Predicted determinants of nanobody binding to an I36 family peptidase inhibitor

The target is a protein of peptidase inhibitor family I36 from Streptosporangiales, and the sequence used here may represent only one domain of it. The binder is a nanobody of 125 residues, numbered sequentially along the chain.

Target sequence: MNGIVRRVSLTVAGAAVAAGVTVPVSAAHADEPLPCPRIFGVLCVFTGPNGHGELRLFRHEEQFLAPPVRSAQNQSPLPWCLYRDPGFNGEHREIDRGQTIGDLGFHAHSARPGNCPA

Starting nanobody: EVQLQASGGGFVQPGGSLRLSCAASGYTLTRRAFGWFRQAPGKEREFVSAINWLGVTYTYYADSVKGRFTISRDNSKNTVYLQMNSLRAEDTATYYCAPFKPPGTGVFRTSYKYWGQGTQVTVSS

The site consists mostly of target loops. One stretch runs from the acidic Glu61 and Glu62 through Gln63 to the nonpolar Phe64, Ala66 and Pro68. Another carries Asp85, Pro86, Gly87 and Asn89, and a strand contributes His109. In the starting model, binder Ala33, Ala50, Asn52, Tyr58 and Phe100 gather around target Phe64, while the framework residues Phe47 and Tyr60 cover target Asp85 and Pro86. The binder's CDR3 loop runs past the glutamates.

All structures and effects on binding described here are computed rather than measured, and they may be mistaken. Each variant is made from, and compared with, the best design so far, called the reference.

With F100L, predicted affinity falls sharply. Binder Phe100, in CDR3, lies against target Gln63, Phe64 and Pro86, bridging both stretches of the site. Leucine is still hydrophobic but lacks the broad, flat ring that suits an aromatic neighbour and a proline. The variant cannot be placed reliably on the target, which suggests that hydrophobicity alone is insufficient here.

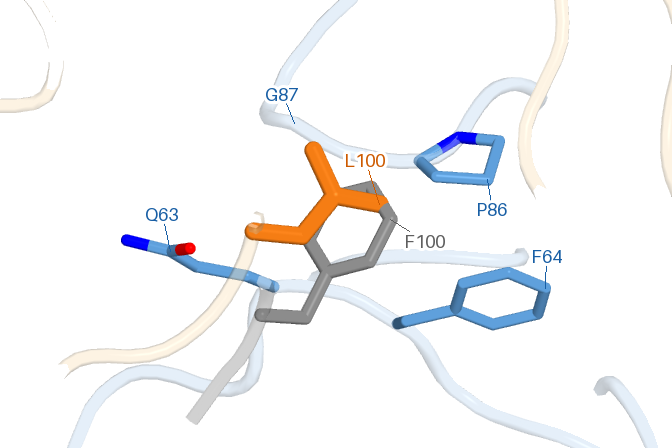
F100L is shown with the old side chain in gray, the new one in orange, and target Gln63, Phe64, Pro86 and Gly87 in blue. Each close-up shows one of several predicted models, with close polar atoms joined by dashes; a bond that most other predictions lack is treated as absent in the text.

P103S is predicted to be tolerated, with essentially no change in affinity. Binder Pro103 in CDR3 only grazes target Glu62, whereas serine rests against it and forms a hydrogen bond. However, the backbone hydrogen bond from binder Gly104 to the same glutamate disappears. Gain and loss may cancel, and the starting design remains the reference.

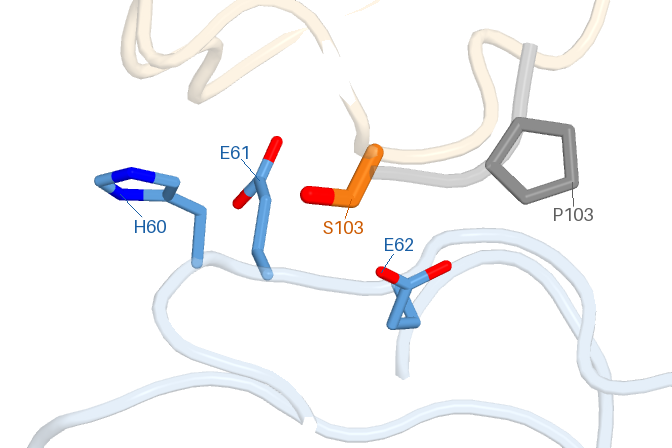
P103S is shown near target His60, Glu61 and Glu62, with the old binder laid onto the new pose.

F100G is predicted to be severely damaging. Glycine removes the entire side chain that lay against target Gln63, Phe64 and Pro86, and no dependable binding arrangement emerges. The likely result is a gap in the interface, together with a looser backbone near the base of CDR3.

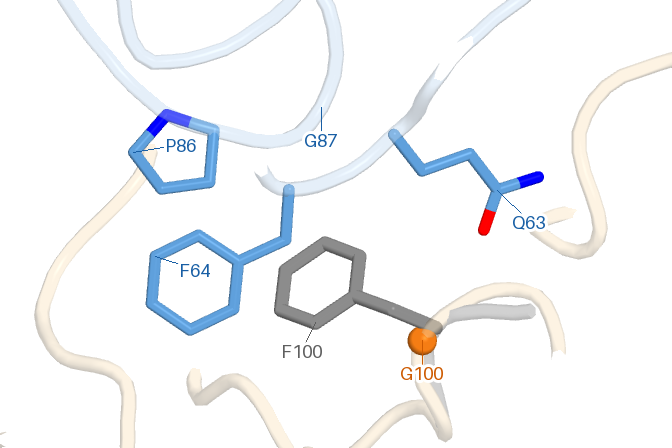
F100G is shown on the earlier design's pose beside target Gln63, Phe64, Pro86 and Gly87.

Under Y58M/K101L, predicted affinity drops steeply. Binder Tyr58 in CDR2 touches target Phe64, Ala66, Pro68 and His109, and hydrogen-bonds to the histidine. Binder Lys101 in CDR3 forms a salt bridge with target Glu61, lies along Gln63 and bonds to it through the backbone. Methionine gives up the ring and hydroxyl, and leucine the positive charge. Either loss could explain why the modelled complex becomes uncertain.

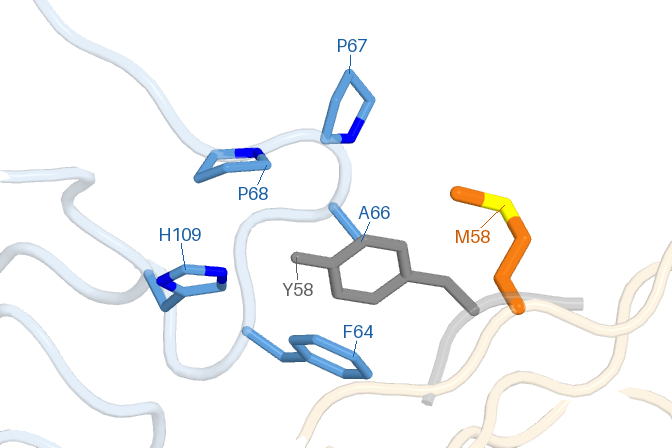
Y58M is shown beside target Phe64, Ala66, Pro67, Pro68 and His109.

The pair N52I/V107D is also predicted to be highly damaging. Binder Asn52 in CDR2 sits against target Phe64 and Ala66, where a branched isoleucine might fit poorly despite the nonpolar surroundings. Binder Val107 in CDR3 just reaches target Glu61 and Gln63, so aspartate could bring like charges together. Without a trustworthy pose or either edit alone, the cause stays open.

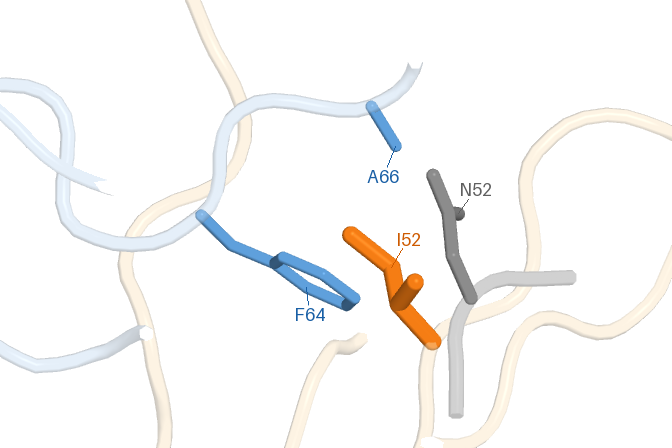
N52I is shown next to target Phe64 and Ala66.

For F100L/F108G, predicted affinity falls a long way, and the binder's position is again unresolved. Binder Phe108 in CDR3 makes only glancing contact with target Glu61 and Gln63. Since F100L alone already has a large effect, losing the ring against target Phe64 and Pro86 is explanation enough, and little can be learned about position 108.

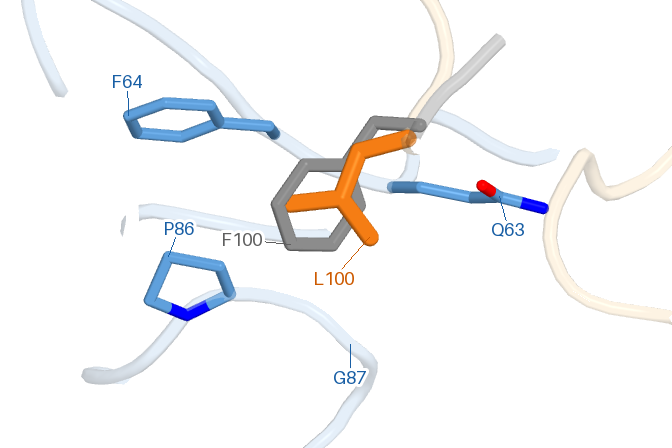
F100L is shown on the earlier design's pose with target Gln63, Phe64, Pro86 and Gly87.

Y58R brings a large fall in predicted affinity. Arginine can donate hydrogen bonds, but its flexible, charged side chain is probably a poor substitute for tyrosine on the nonpolar surface of target Phe64, Ala66 and Pro68. No convincing complex is obtained. This single edit shows that position 58 is sensitive in its own right.

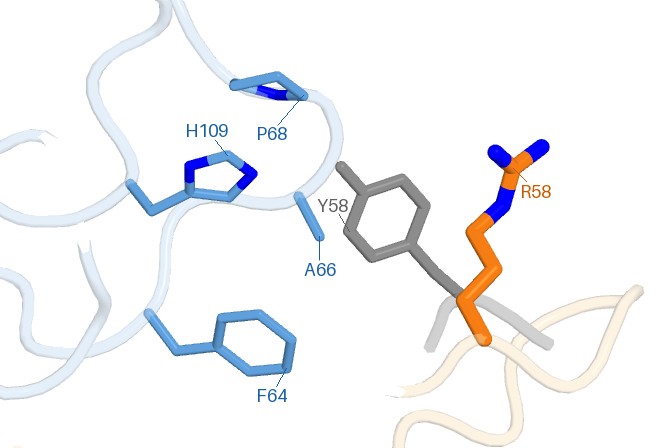
Y58R is shown among target Phe64, Ala66, Pro68 and His109.

The opposite charge, Y58E, is predicted to be very damaging too. Glutamate could in principle pair with target His109, but it leaves the nonpolar patch without a ring and is costly to bury. Its placement is likewise uncertain. That both charges fare badly points to the loss of tyrosine's shape and chemistry as the common cause.

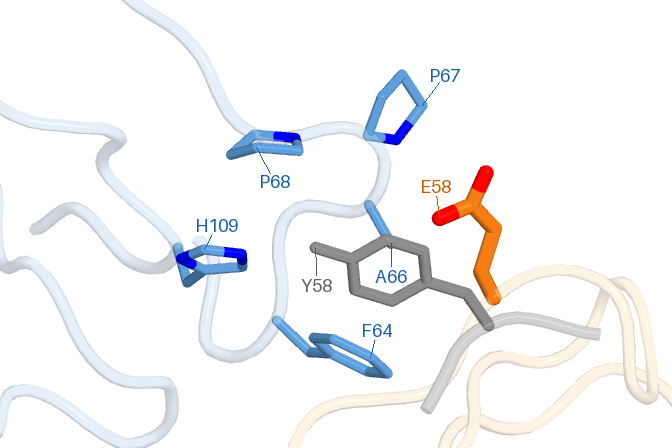
Y58E is shown with target Phe64, Ala66, Pro67, Pro68 and His109.

With Y58F/G104R, predicted affinity falls heavily. Phenylalanine keeps the ring at binder position 58 but lacks the hydroxyl for bonding to target His109. Arginine replaces binder Gly104, whose backbone bonds to target Glu62, and although its charge suits a glutamate, its bulk may distort the loop. The model settles on no clear pose, and the pairing leaves the value of the hydroxyl undetermined.

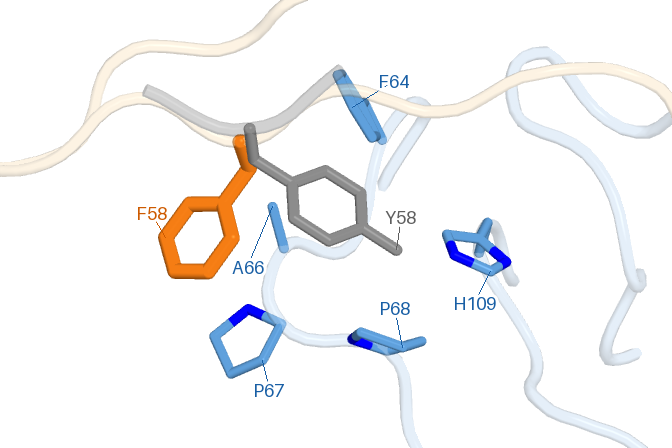
Y58F is shown against target Phe64, Ala66, Pro67, Pro68 and His109.

F108P/S111R is predicted to be advantageous and becomes the new reference. Binder Phe108 only brushed target Glu61 and Gln63, binder Ser111 had no persistent contact, and neither replacement has one. What appears instead is packing between binder Lys101 and target Glu61. Proline may stiffen CDR3 in a useful shape, or arginine may complement the acidic site from a distance, but neither edit can be credited separately.

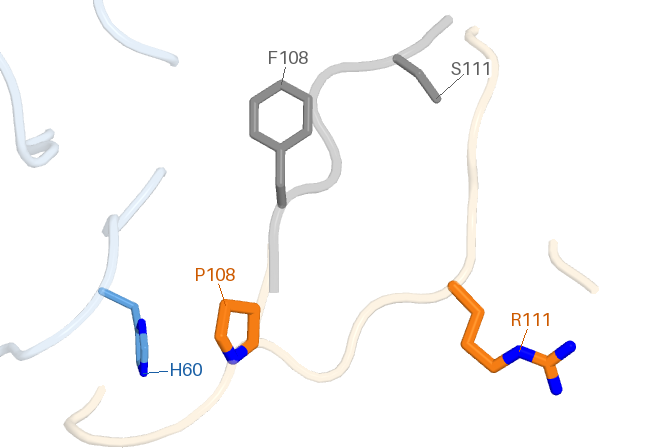
F108P/S111R is shown with target His60, the old binder being laid onto the new pose.

Predicted affinity falls with P102G. Neither proline nor glycine at this CDR3 position contacts the target consistently, so the contacts do not explain the result. Proline restricts the backbone whereas glycine frees it, and binder Pro102 may help to hold the neighbouring Lys101 in place.

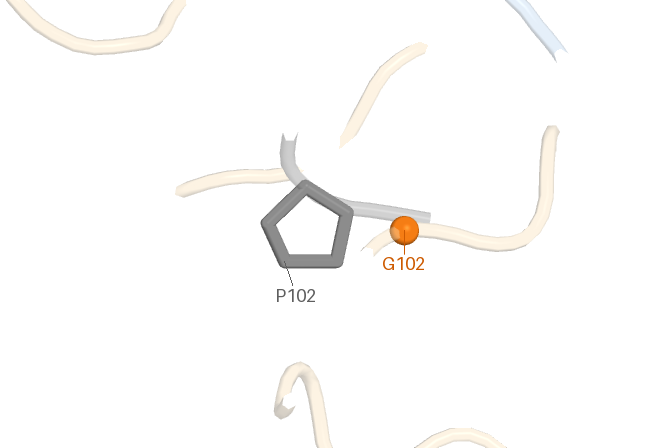
P102G is shown with no target residue close enough to be drawn.

With K113I, predicted affinity rises, and the edit is carried forward alongside F108P/S111R. Binder Lys113, near the end of CDR3, has no lasting contact with the target, while isoleucine lightly touches target Gln63 and Gly87. So slight a contact is an incomplete explanation. A compact hydrophobic side chain may also support the loop at the rim of the interface.

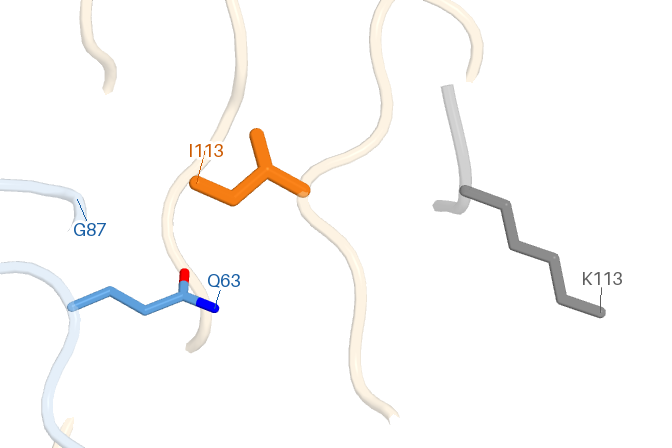
K113I is shown near target Gln63 and Gly87, with the old binder laid onto the new pose.

P103L/G104S is predicted to be strongly damaging. Leucine at binder position 103 merely skims target Glu62, as proline did. Serine at 104 loses the backbone hydrogen bond that glycine made to Glu62, and binder Lys101 loses a hydrogen bond to the backbone of target Glu61 that is present in the current reference. This spread of losses suggests a shifted loop, to which either edit could contribute.

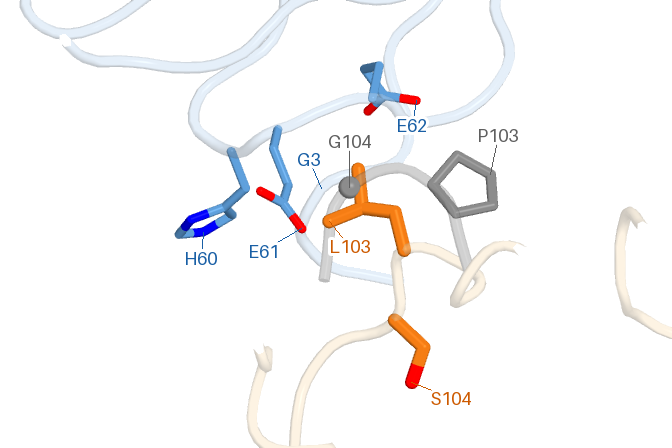
P103L/G104S is shown with target Gly3, His60, Glu61 and Glu62, the old binder being laid onto the new pose.

G104L alone lowers predicted affinity greatly. The backbone hydrogen bond to target Glu62 vanishes, and leucine makes no stable contact in return. Glycine can adopt backbone angles that other residues disfavor, and the loop may need these to reach the glutamate. Such a requirement would also fit the earlier variants carrying arginine or serine here.

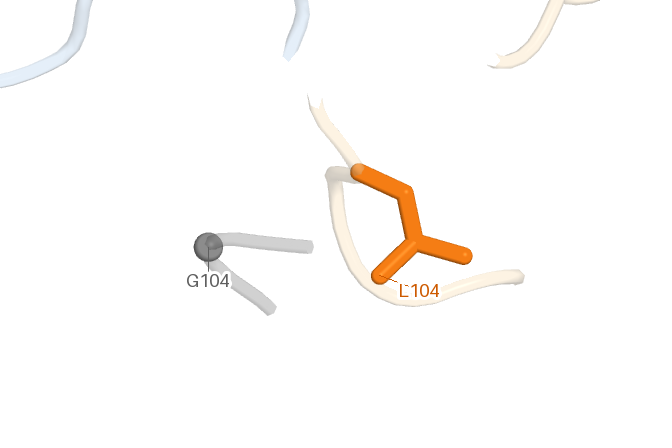
G104L is shown with the old binder laid onto the new pose and no target residue close enough to be drawn.

For Y58S, the predicted damage is severe, and no credible pose is found. Serine retains a hydroxyl but is probably too short to reach target His109 or to cover Phe64, Ala66 and Pro68. As with arginine and glutamate, hydrogen-bonding ability does not appear to compensate for the missing ring.

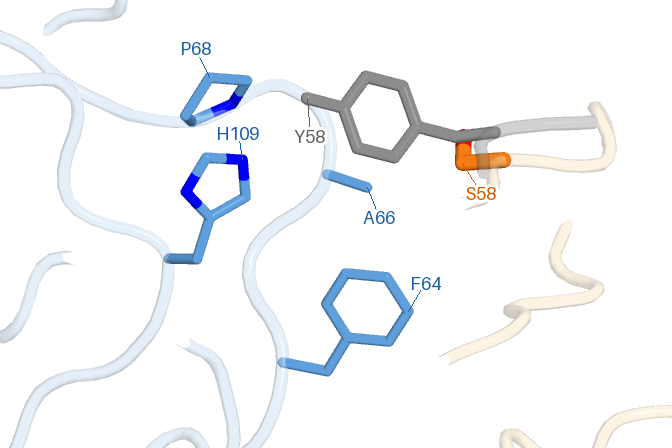
Y58S is shown facing target Phe64, Ala66, Pro68 and His109.

P103S, now made on the reference containing F108P/S111R/K113I, raises predicted affinity and is kept. Serine again replaces proline's marginal contact with a hydrogen bond to target Glu62, but this time binder Gly104 retains its own backbone bond. The intervening edits may allow the loop to form both, which would explain why the same edit was neutral in the starting design.

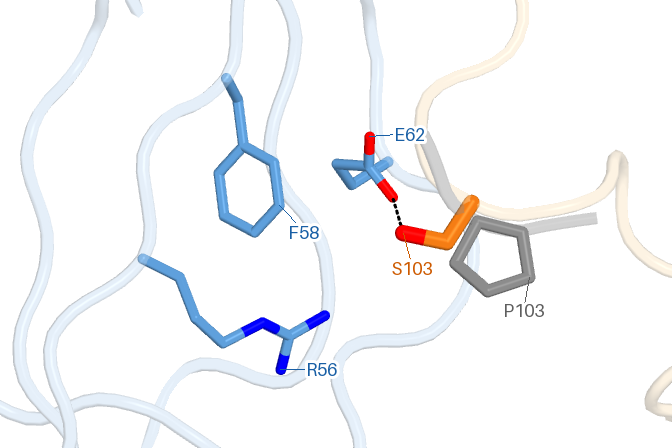
P103S is shown with target Arg56, Phe58 and Glu62.

F100L/K101P causes predicted affinity to fall drastically, leaving the complex poorly defined. In the reference, binder Lys101 lies against target Glu61 and Gln63, bonding to the backbone of the former and through its own backbone to the latter. Proline has neither the long charged side chain nor a backbone NH. However, F100L again removes the ring from target Phe64 and Pro86, so the proline's own effect is unknown.

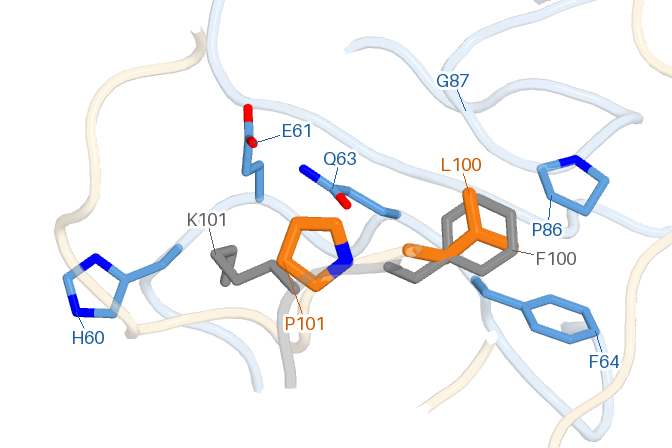
F100L/K101P is shown on the earlier design's pose with target His60, Glu61, Gln63, Phe64, Pro86 and Gly87.

The best design overall carries P103S/F108P/S111R/K113I, all in CDR3. Its predicted binding is much better than that of the starting nanobody, although the modelled interface is only moderately certain.

Final nanobody: EVQLQASGGGFVQPGGSLRLSCAASGYTLTRRAFGWFRQAPGKEREFVSAINWLGVTYTYYADSVKGRFTISRDNSKNTVYLQMNSLRAEDTATYYCAPFKPSGTGVPRTRYIYWGQGTQVTVSS

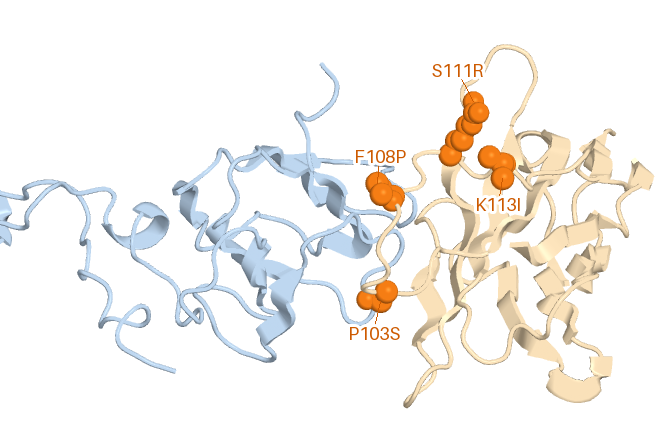
The whole final complex is shown with the target in pale blue, the binder in pale orange and the side chains that differ from the start as orange spheres.

For this target, the predictions favor an aromatic core around its Phe64, with binder Tyr58 extending to target Ala66, Pro68 and His109, and binder Phe100 spanning target Gln63 and Pro86. Binder Ala33, Ala50 and Asn52 complete that core, while Phe47 and Tyr60 cover target Asp85 and Pro86, with Tyr60 hydrogen-bonding to the aspartate. The case for these five residues, and for binder Lys101 at target Glu61 and Gln63, rests on their modelled contacts, since none was edited alone.

At target Glu62, the predictions favor hydrogen bonds from binder Ser103 and the backbone of Gly104, provided the loop can make both. They also favor proline at binder position 102, the pair Pro108 and Arg111, and isoleucine at 113, perhaps through the shape of CDR3. They argue against charged or small side chains at 58, losing the ring at 100, loosening the backbone at 102, and replacing the glycine at 104.